Substitutions in a minibinder against an antibiotic biosynthesis monooxygenase

Target, from Chryseolinea soli (possibly one domain of the protein): MKQIFIDKFVLPENAKAEFFQRMNYNRTFLKTQPGFISDAAYERTDEQGNLVVVTVAVWESEDAIAKAKAAVQNEYKRIGFNMPAMLERLKITIERATYHEIGE

Starting binder, 83 residues: LSINERLRLIARIVIEEAKDKADDYEKLSDEELLRVMRKYAKKLSKESPEFRKSFRYNKHQFGEDSLIEGLAIKFKEYMRRRR

In silico complex, binder last:
């Protein structure tokens, strides 16, 4: 069954440049993974002046997204990137969930 | 709890557990501190349901190695600030 992986980030404006660099790297990496279907990224400014970014990645199966998650963790280790440390340092909040498409 | 709250919670619990030995740990290499943080994570996963739940959840999101590195970073910040 198709898996829709959605992250919602809220970040101060001064975190934008570094966050987008990492987001673009990750999006490029995900496109090479088996079972990747498509992705999209959206942004808005909230009432406090923070940037709100939503990323959507679509995977063909639960197995595909599980393997992709492991591949991302290994790639981050290889390049020396620590995502939880970046989130804390730049004061970025994240909400994350996986969905099924309605009407599949 | 949010992912961010769980990250802060596991760091707070490790710091409270380890703070009495901070002078000793300040002398460690980065590699040695990572080993110490891994030991605390194992210990606290057995002893504290609160730690276990949040560590497991975030391990699923980011991998164990990333969380252990994060704990070491937070403990180094703690050691620096307390002086």

The target site runs from the helical residues Lys69, Gln73, Tyr76 and Lys77, through a loop at Phe81 and Asn82 and a helix carrying Met83 to Glu88, to Ile92 and a strand carrying Thr93, Ile94 and Arg96. All structures and effects on binding described here are computed, not measured. Each design is made from, and compared with, the best so far, called the reference. Substitutions are always in the binder.

Design 1. Does Asn4Leu/Phe62Trp/Glu69Met/Lys74Glu improve or worsen predicted binding? Prediction: It worsens it greatly. In the starting binder, Asn4 hydrogen-bonds to the backbone of target Ile92 and Ile94, and Phe62 rests against target Met83, Pro84 and Leu87. Binder Glu69 hydrogen-bonds to target Asn82, and binder Lys74 forms a salt bridge with target Glu88. The variant cannot be placed reliably, so lost hydrogen bonds, a larger ring and a reversed charge are all possible causes.

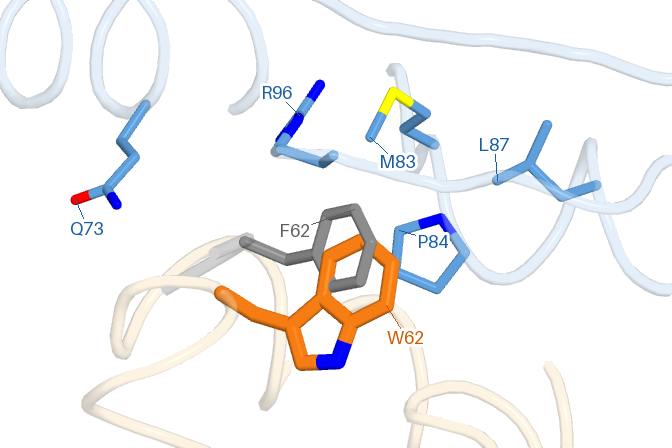
Phe62Trp near target Met83, Pro84 and Leu87, with the old side chain gray, the new one orange and target residues blue. Dashes in these pictures mark polar contacts in a single prediction; the text goes by what most predictions agree on, which may be fewer bonds.

Design 2. Is the Ser66Gln variant expected to bind the target worse? Prediction: No, better, and it becomes the reference. Serine, in binder helix 5, touches target Pro84 and makes a backbone hydrogen bond to target Asn82. Glutamine keeps these, lies against target Tyr76 and Asn82, and hydrogen-bonds to the backbone of target Phe81 and Met83. Its longer reach and amide group probably outweigh the losses elsewhere, which include hydrogen bonds from binder His60 and Glu69.

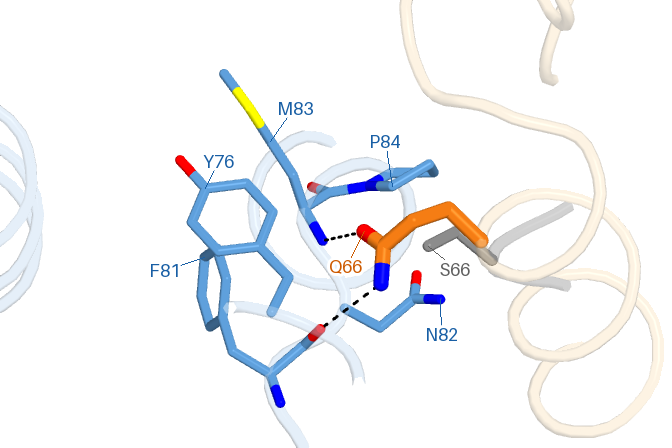
Ser66Gln with target Tyr76, Phe81, Asn82, Met83 and Pro84.

Design 3. Is Leu7Gln modelled as affinity-enhancing, affinity-reducing or neutral? Prediction: Affinity-reducing. Either side chain reaches target Pro84 from binder helix 1, but glutamine gains no hydrogen bond here, and binder Ile73 loses touch with target Ala85. An amide without a partner may be a poor exchange for a nonpolar contact.

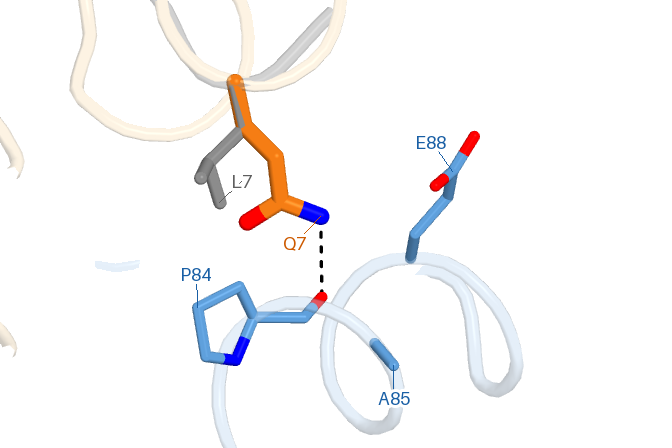
Leu7Gln with target Pro84, Ala85 and Glu88.

Design 4. Does modelled binding survive Lys42Glu intact? Prediction: Yes, about unchanged, and the reference stays. Neither residue at this helix 3 position has a lasting target contact, which probably explains why the charge can be reversed.

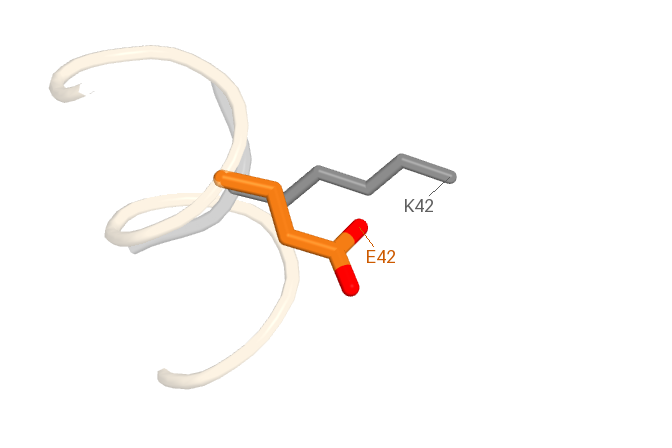
Lys42Glu, with no target residue close enough to draw.

Design 5. Does Glu16Asn improve predicted binding? Prediction: No, it is roughly neutral and is not kept. This helix 1 position makes no consistent contact with the target as either acid or amide.

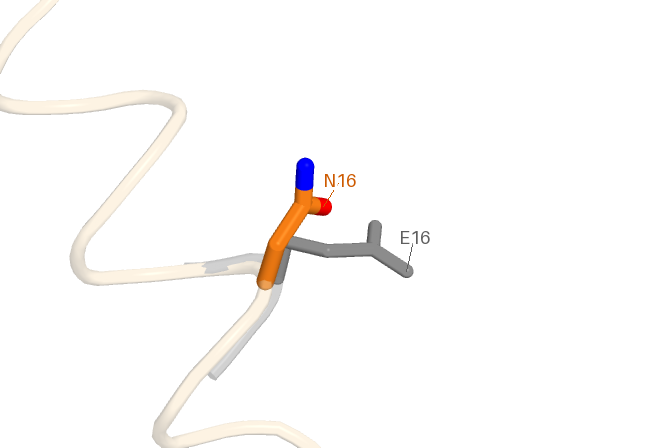
Glu16Asn, with no target residue within drawing range.

Design 6. Does Ile3Tyr strengthen or weaken computed binding? Prediction: It weakens it greatly. Isoleucine, early in helix 1, sits against target Ile94. Tyrosine meets target Pro84 and Leu87 instead, while binder Gln61 gains packing with target Arg96. The larger ring may not fit against the strand, and the new contacts apparently do not compensate.

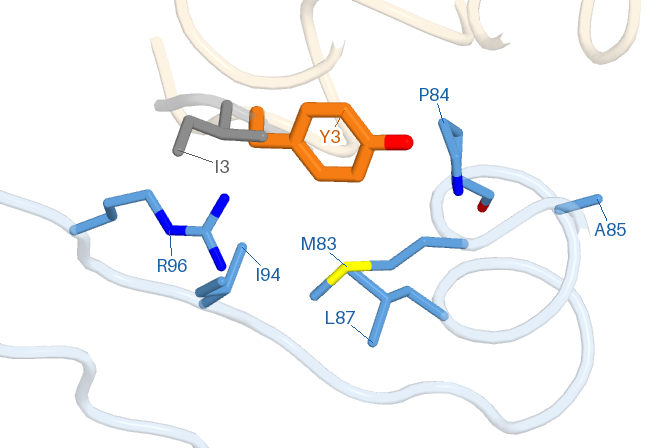
Ile3Tyr with target Pro84, Leu87, Ile94 and Arg96.

Design 7. Is Leu7Met/Gln61Tyr/Phe62Leu/Gly63Lys expected to bind worse? Prediction: Yes, far worse. In the reference, binder Leu7 and Phe62 cover target Pro84, binder Gln61 makes a backbone hydrogen bond to target Arg96, and binder Gly63 grazes target Gln73. No dependable arrangement emerges for the variant. Losing the helix 4 aromatic ring at position 62 or the flexible loop glycine could matter, but neither change is isolated.

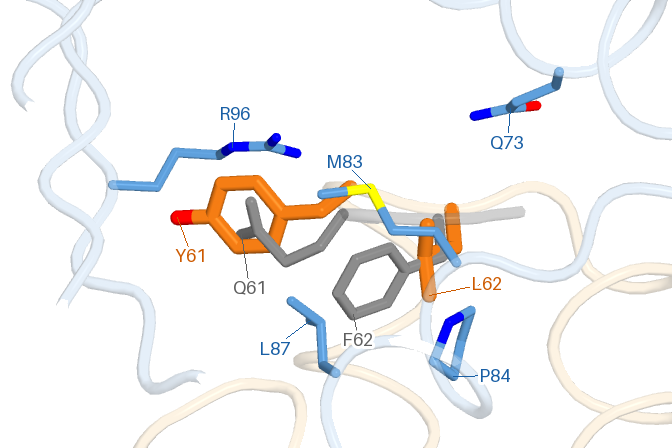
Phe62Leu and Gln61Tyr, laid onto the earlier design's pose, near target Met83, Pro84, Leu87 and Arg96.

Design 8. Does His60Glu class as enhancing, reducing or neutral for predicted affinity? Prediction: Neutral, so the reference stands. The helix 4 histidine only brushes target Lys69, as does glutamate. Opposite charges could pair, but no salt bridge appears.

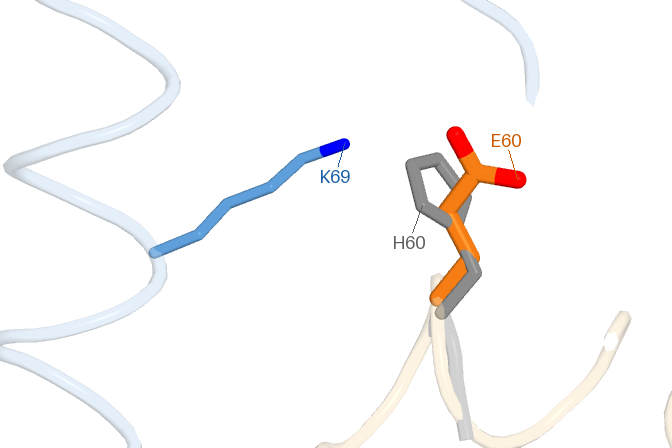
His60Glu beside target Lys69.

Design 9. Does predicted binding survive Asn4Lys/Leu7Ala/Phe62Tyr/Gly70Glu intact? Prediction: No, it weakens sharply. The substitutions remove the amide that holds the target strand, alter side chains lying on target Pro84, and put a charge where binder Gly70 skims target Asn82. The variant's placement is too uncertain to show which matters.

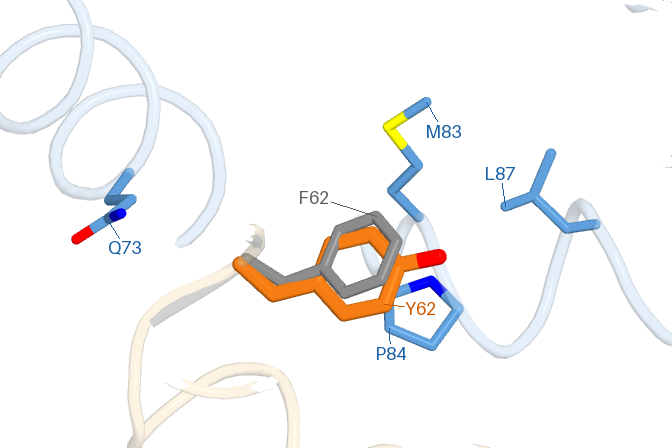
Phe62Tyr, overlaid on the earlier design's pose, with target Gln73, Met83, Pro84 and Leu87.

Design 10. Does Asn4Ser/Leu7Ser/Gln66Trp/Lys74His improve modelled binding? Prediction: No, it makes it much worse. The serines shorten helix 1 side chains that reach the target's strand and Pro84, and tryptophan cannot reproduce the amide bonding of binder Gln66. Binder Lys74 has no stable contact in this reference. With no trustworthy model of the new complex, the cause remains open.

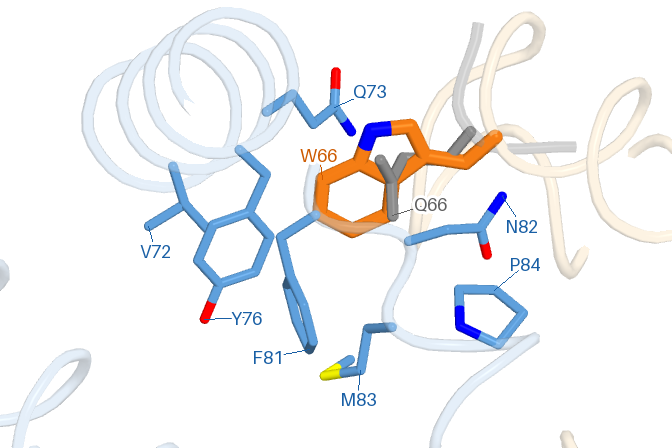
Gln66Trp with target Tyr76, Phe81, Asn82 and Met83.

Design 11. Does Gly70Ile improve or worsen predicted binding? Prediction: It worsens it greatly. Glycine, in helix 5, scarcely meets target Asn82, whereas isoleucine presses on target Pro84 and Ala85. Binder His60 and Glu69 regain their hydrogen bonds, but binder Gln61 loses its bond to target Arg96, Phe62 its contact with target Leu87, and Gln66 its bond to target Phe81. Isoleucine branches close to the backbone and may nudge the binder out of position.

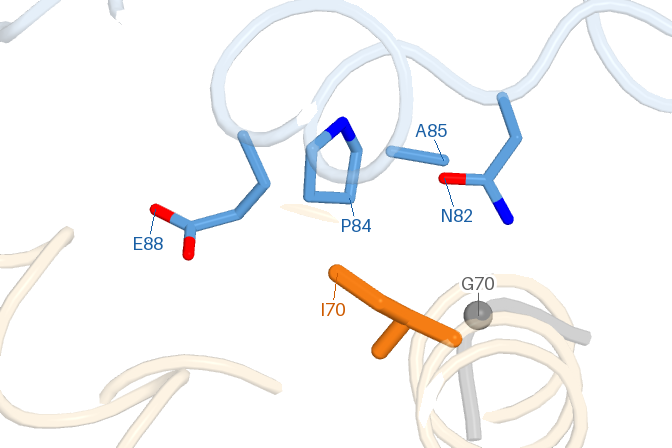
Gly70Ile with target Asn82, Pro84, Ala85 and Glu88.

Design 12. Is Leu7Gln/Lys39Glu/Glu50Ala/Gly70Phe expected to bind worse? Prediction: No, better, and all four substitutions pass into the new reference. Binder Phe70 spreads over target Pro84, Ala85 and Glu88, a surface glycine does not reach. Binder Gln7 keeps contact with target Pro84 and now hydrogen-bonds to its backbone. Binder Glu69 recovers its bond to target Asn82, while binder Ile73 leaves target Ala85. Binder positions 39 and 50 have no lasting contact before or after. Since Leu7Gln alone is unfavorable, its effect may depend on the new ring, but no single substitution can take the credit.

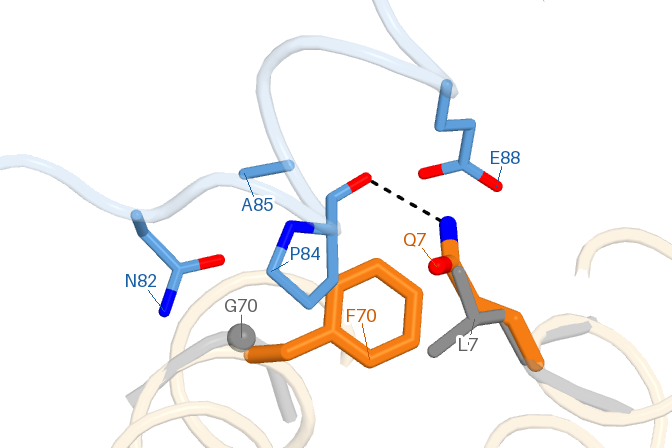
Gly70Phe and Leu7Gln with target Asn82, Pro84, Ala85 and Glu88.

Design 13. Is Phe70Met computed to be affinity-enhancing, affinity-reducing or neutral? Prediction: Affinity-reducing. Methionine retains target Pro84 but gives up Ala85 and Glu88, and binder Ile73 parts from target Asn82. Taken with Gly70Ile, this suggests that a broad, flat ring suits the surface, and that nonpolar bulk alone is insufficient.

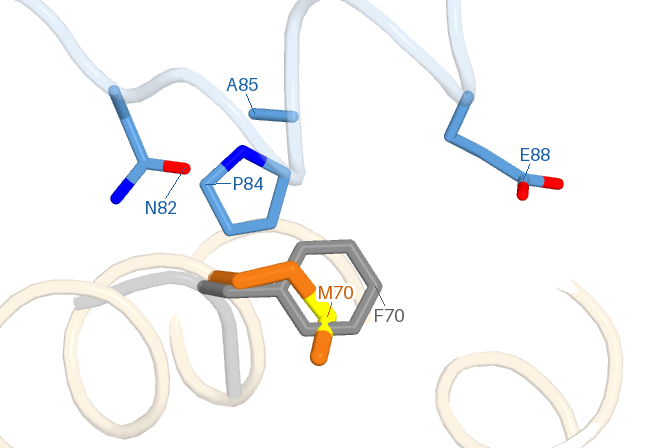
Phe70Met with target Asn82, Pro84, Ala85 and Glu88.

Design 14. Does the present reference's predicted binding survive Glu16Asn intact? Prediction: Yes, intact but no better, so glutamate stays. As before, neither side chain engages the target steadily.

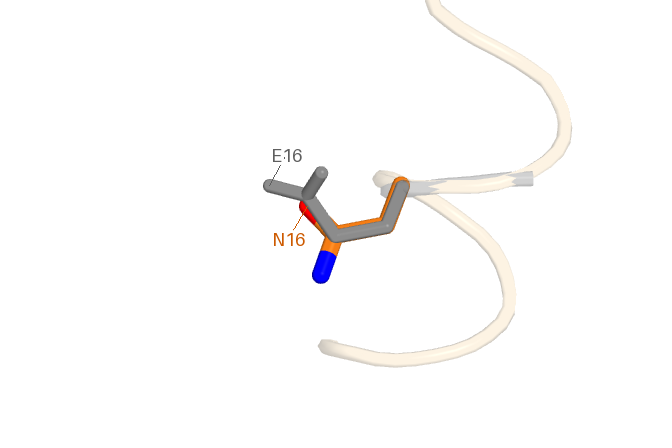
Glu16Asn, with no target residue near enough to show.

Design 15. Does Asn4Ile/Leu67Ile/Glu69Phe/Ile73Val improve computed binding? Prediction: No, it makes it far worse. Binder Ile4 lies against target Leu87, Thr93 and Ile94 but lacks asparagine's bonds to the backbone. Binder Phe69 touches target Asn82 without glutamate's hydrogen bond, and binder Val73 no longer reaches that residue. Binder Ile67 meets target Pro84 more fully than leucine, yet binder Gln7 loses its bond there and Gln66 leaves target Tyr76. Trading hydrogen bonds for nonpolar contact plausibly hurts, though the effects cannot be separated.

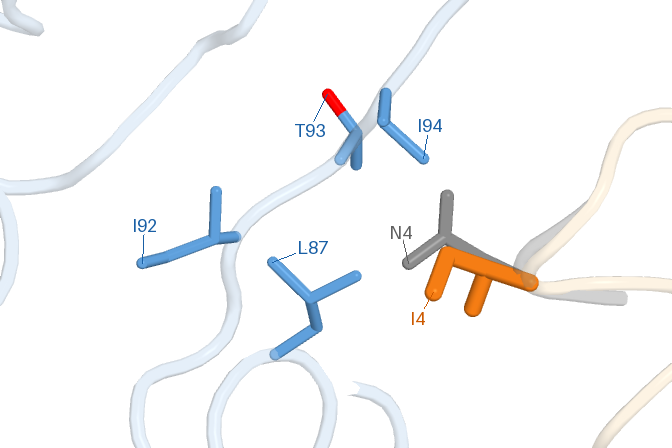
Asn4Ile with target Leu87, Ile92, Thr93 and Ile94.

Design 16. Does Asn4Arg/Gln66Arg/Glu69Asn/Ile73Ala help or harm modelled binding? Prediction: It harms it severely. Arginines replace amides that bond to the target backbone, and binder positions 69 and 73, both touching target Asn82, become shorter. Long, charged side chains may fit the amide sites badly, but there is no reliable pose to confirm this.

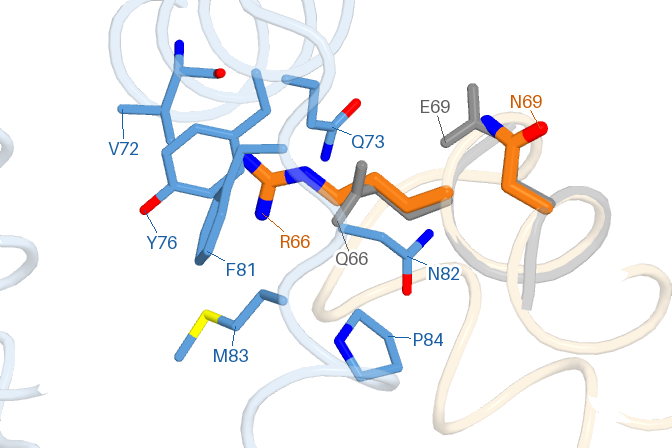
Gln66Arg and Glu69Asn, laid onto the earlier design's pose, near target Tyr76, Phe81, Asn82 and Met83.

Design 17. Is the Arg81Ala variant expected to bind worse? Prediction: No, about equally, and the reference is unchanged. Near the end of binder helix 5, neither arginine nor alanine holds a target contact.

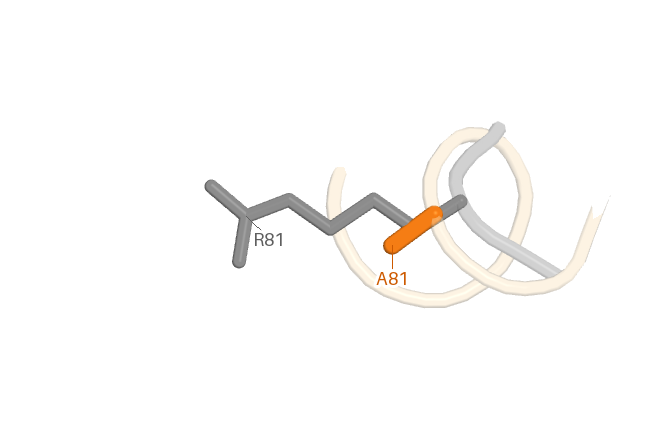
Arg81Ala, with no target residue close enough to draw.

Design 18. Is Leu44Phe enhancing, reducing or neutral for predicted affinity? Prediction: Neutral, and it is not kept. Neither residue in helix 3 engages the target steadily. Elsewhere, binder Ile73 gains contact with target Ala85 and binder Glu69 loses its bond to target Asn82, changes that may offset each other.

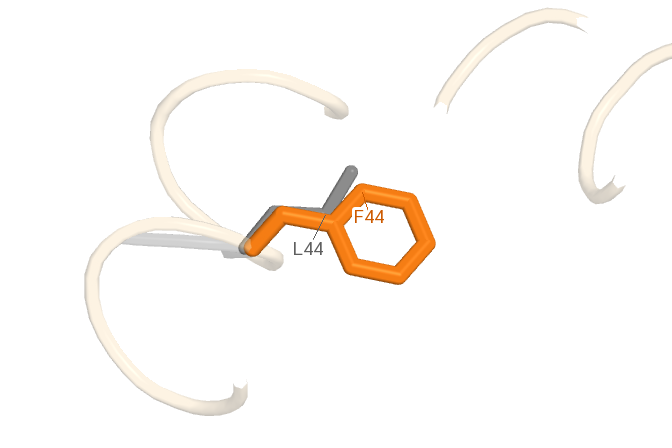
Leu44Phe, with no target residue within drawing range.

The best overall is design 12, which carries Leu7Gln/Lys39Glu/Glu50Ala/Ser66Gln/Gly70Phe. Its interface is confidently modelled, and it is predicted to bind far better than the start.

Final binder: LSINERQRLIARIVIEEAKDKADDYEKLSDEELLRVMREYAKKLSKESPAFRKSFRYNKHQFGEDQLIEFLAIKFKEYMRRRR

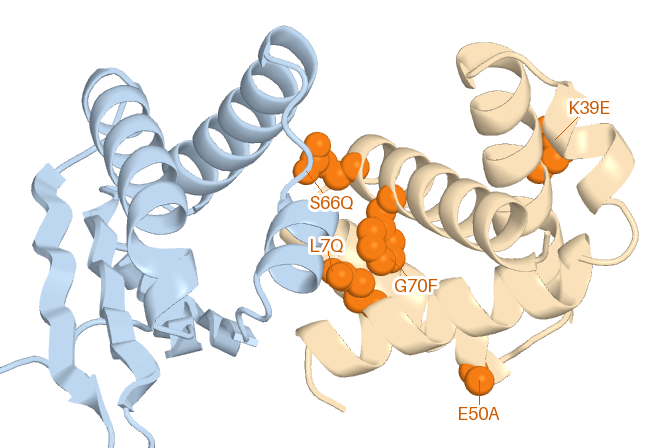
The whole final complex, with the target pale blue, the binder pale orange and side chains that differ from the start as orange spheres.

The predictions favor amides that reach the target's backbone, together with nonpolar cover around its Pro84. Binder Gln66, bonding to target Phe81 and Met83, is the clearest gain. Binder Asn4 holds target Ile92 and Ile94, although it is only ever replaced alongside other residues. Glutamine at binder position 7 appears acceptable when it can bond to target Pro84.

For packing, the predictions favor isoleucine at binder position 3 against target Ile94 and phenylalanine at 70 across target Pro84, Ala85 and Glu88. Binder Phe62, on target Met83, Pro84 and Leu87, also looks worth keeping, though it is never tested alone. Around these, binder Asp65 and Lys74 form salt bridges with target Lys77 and Glu88 respectively, and binder Glu69 and Ile73 meet target Asn82.

In the binder, the predictions disfavor tyrosine at 3, isoleucine or methionine at 70, and combined substitutions that strip out the backbone-bonding amides. The single substitutions tried at 16, 42, 44, 60 and 81, which touch the target little or not at all, make little predicted difference.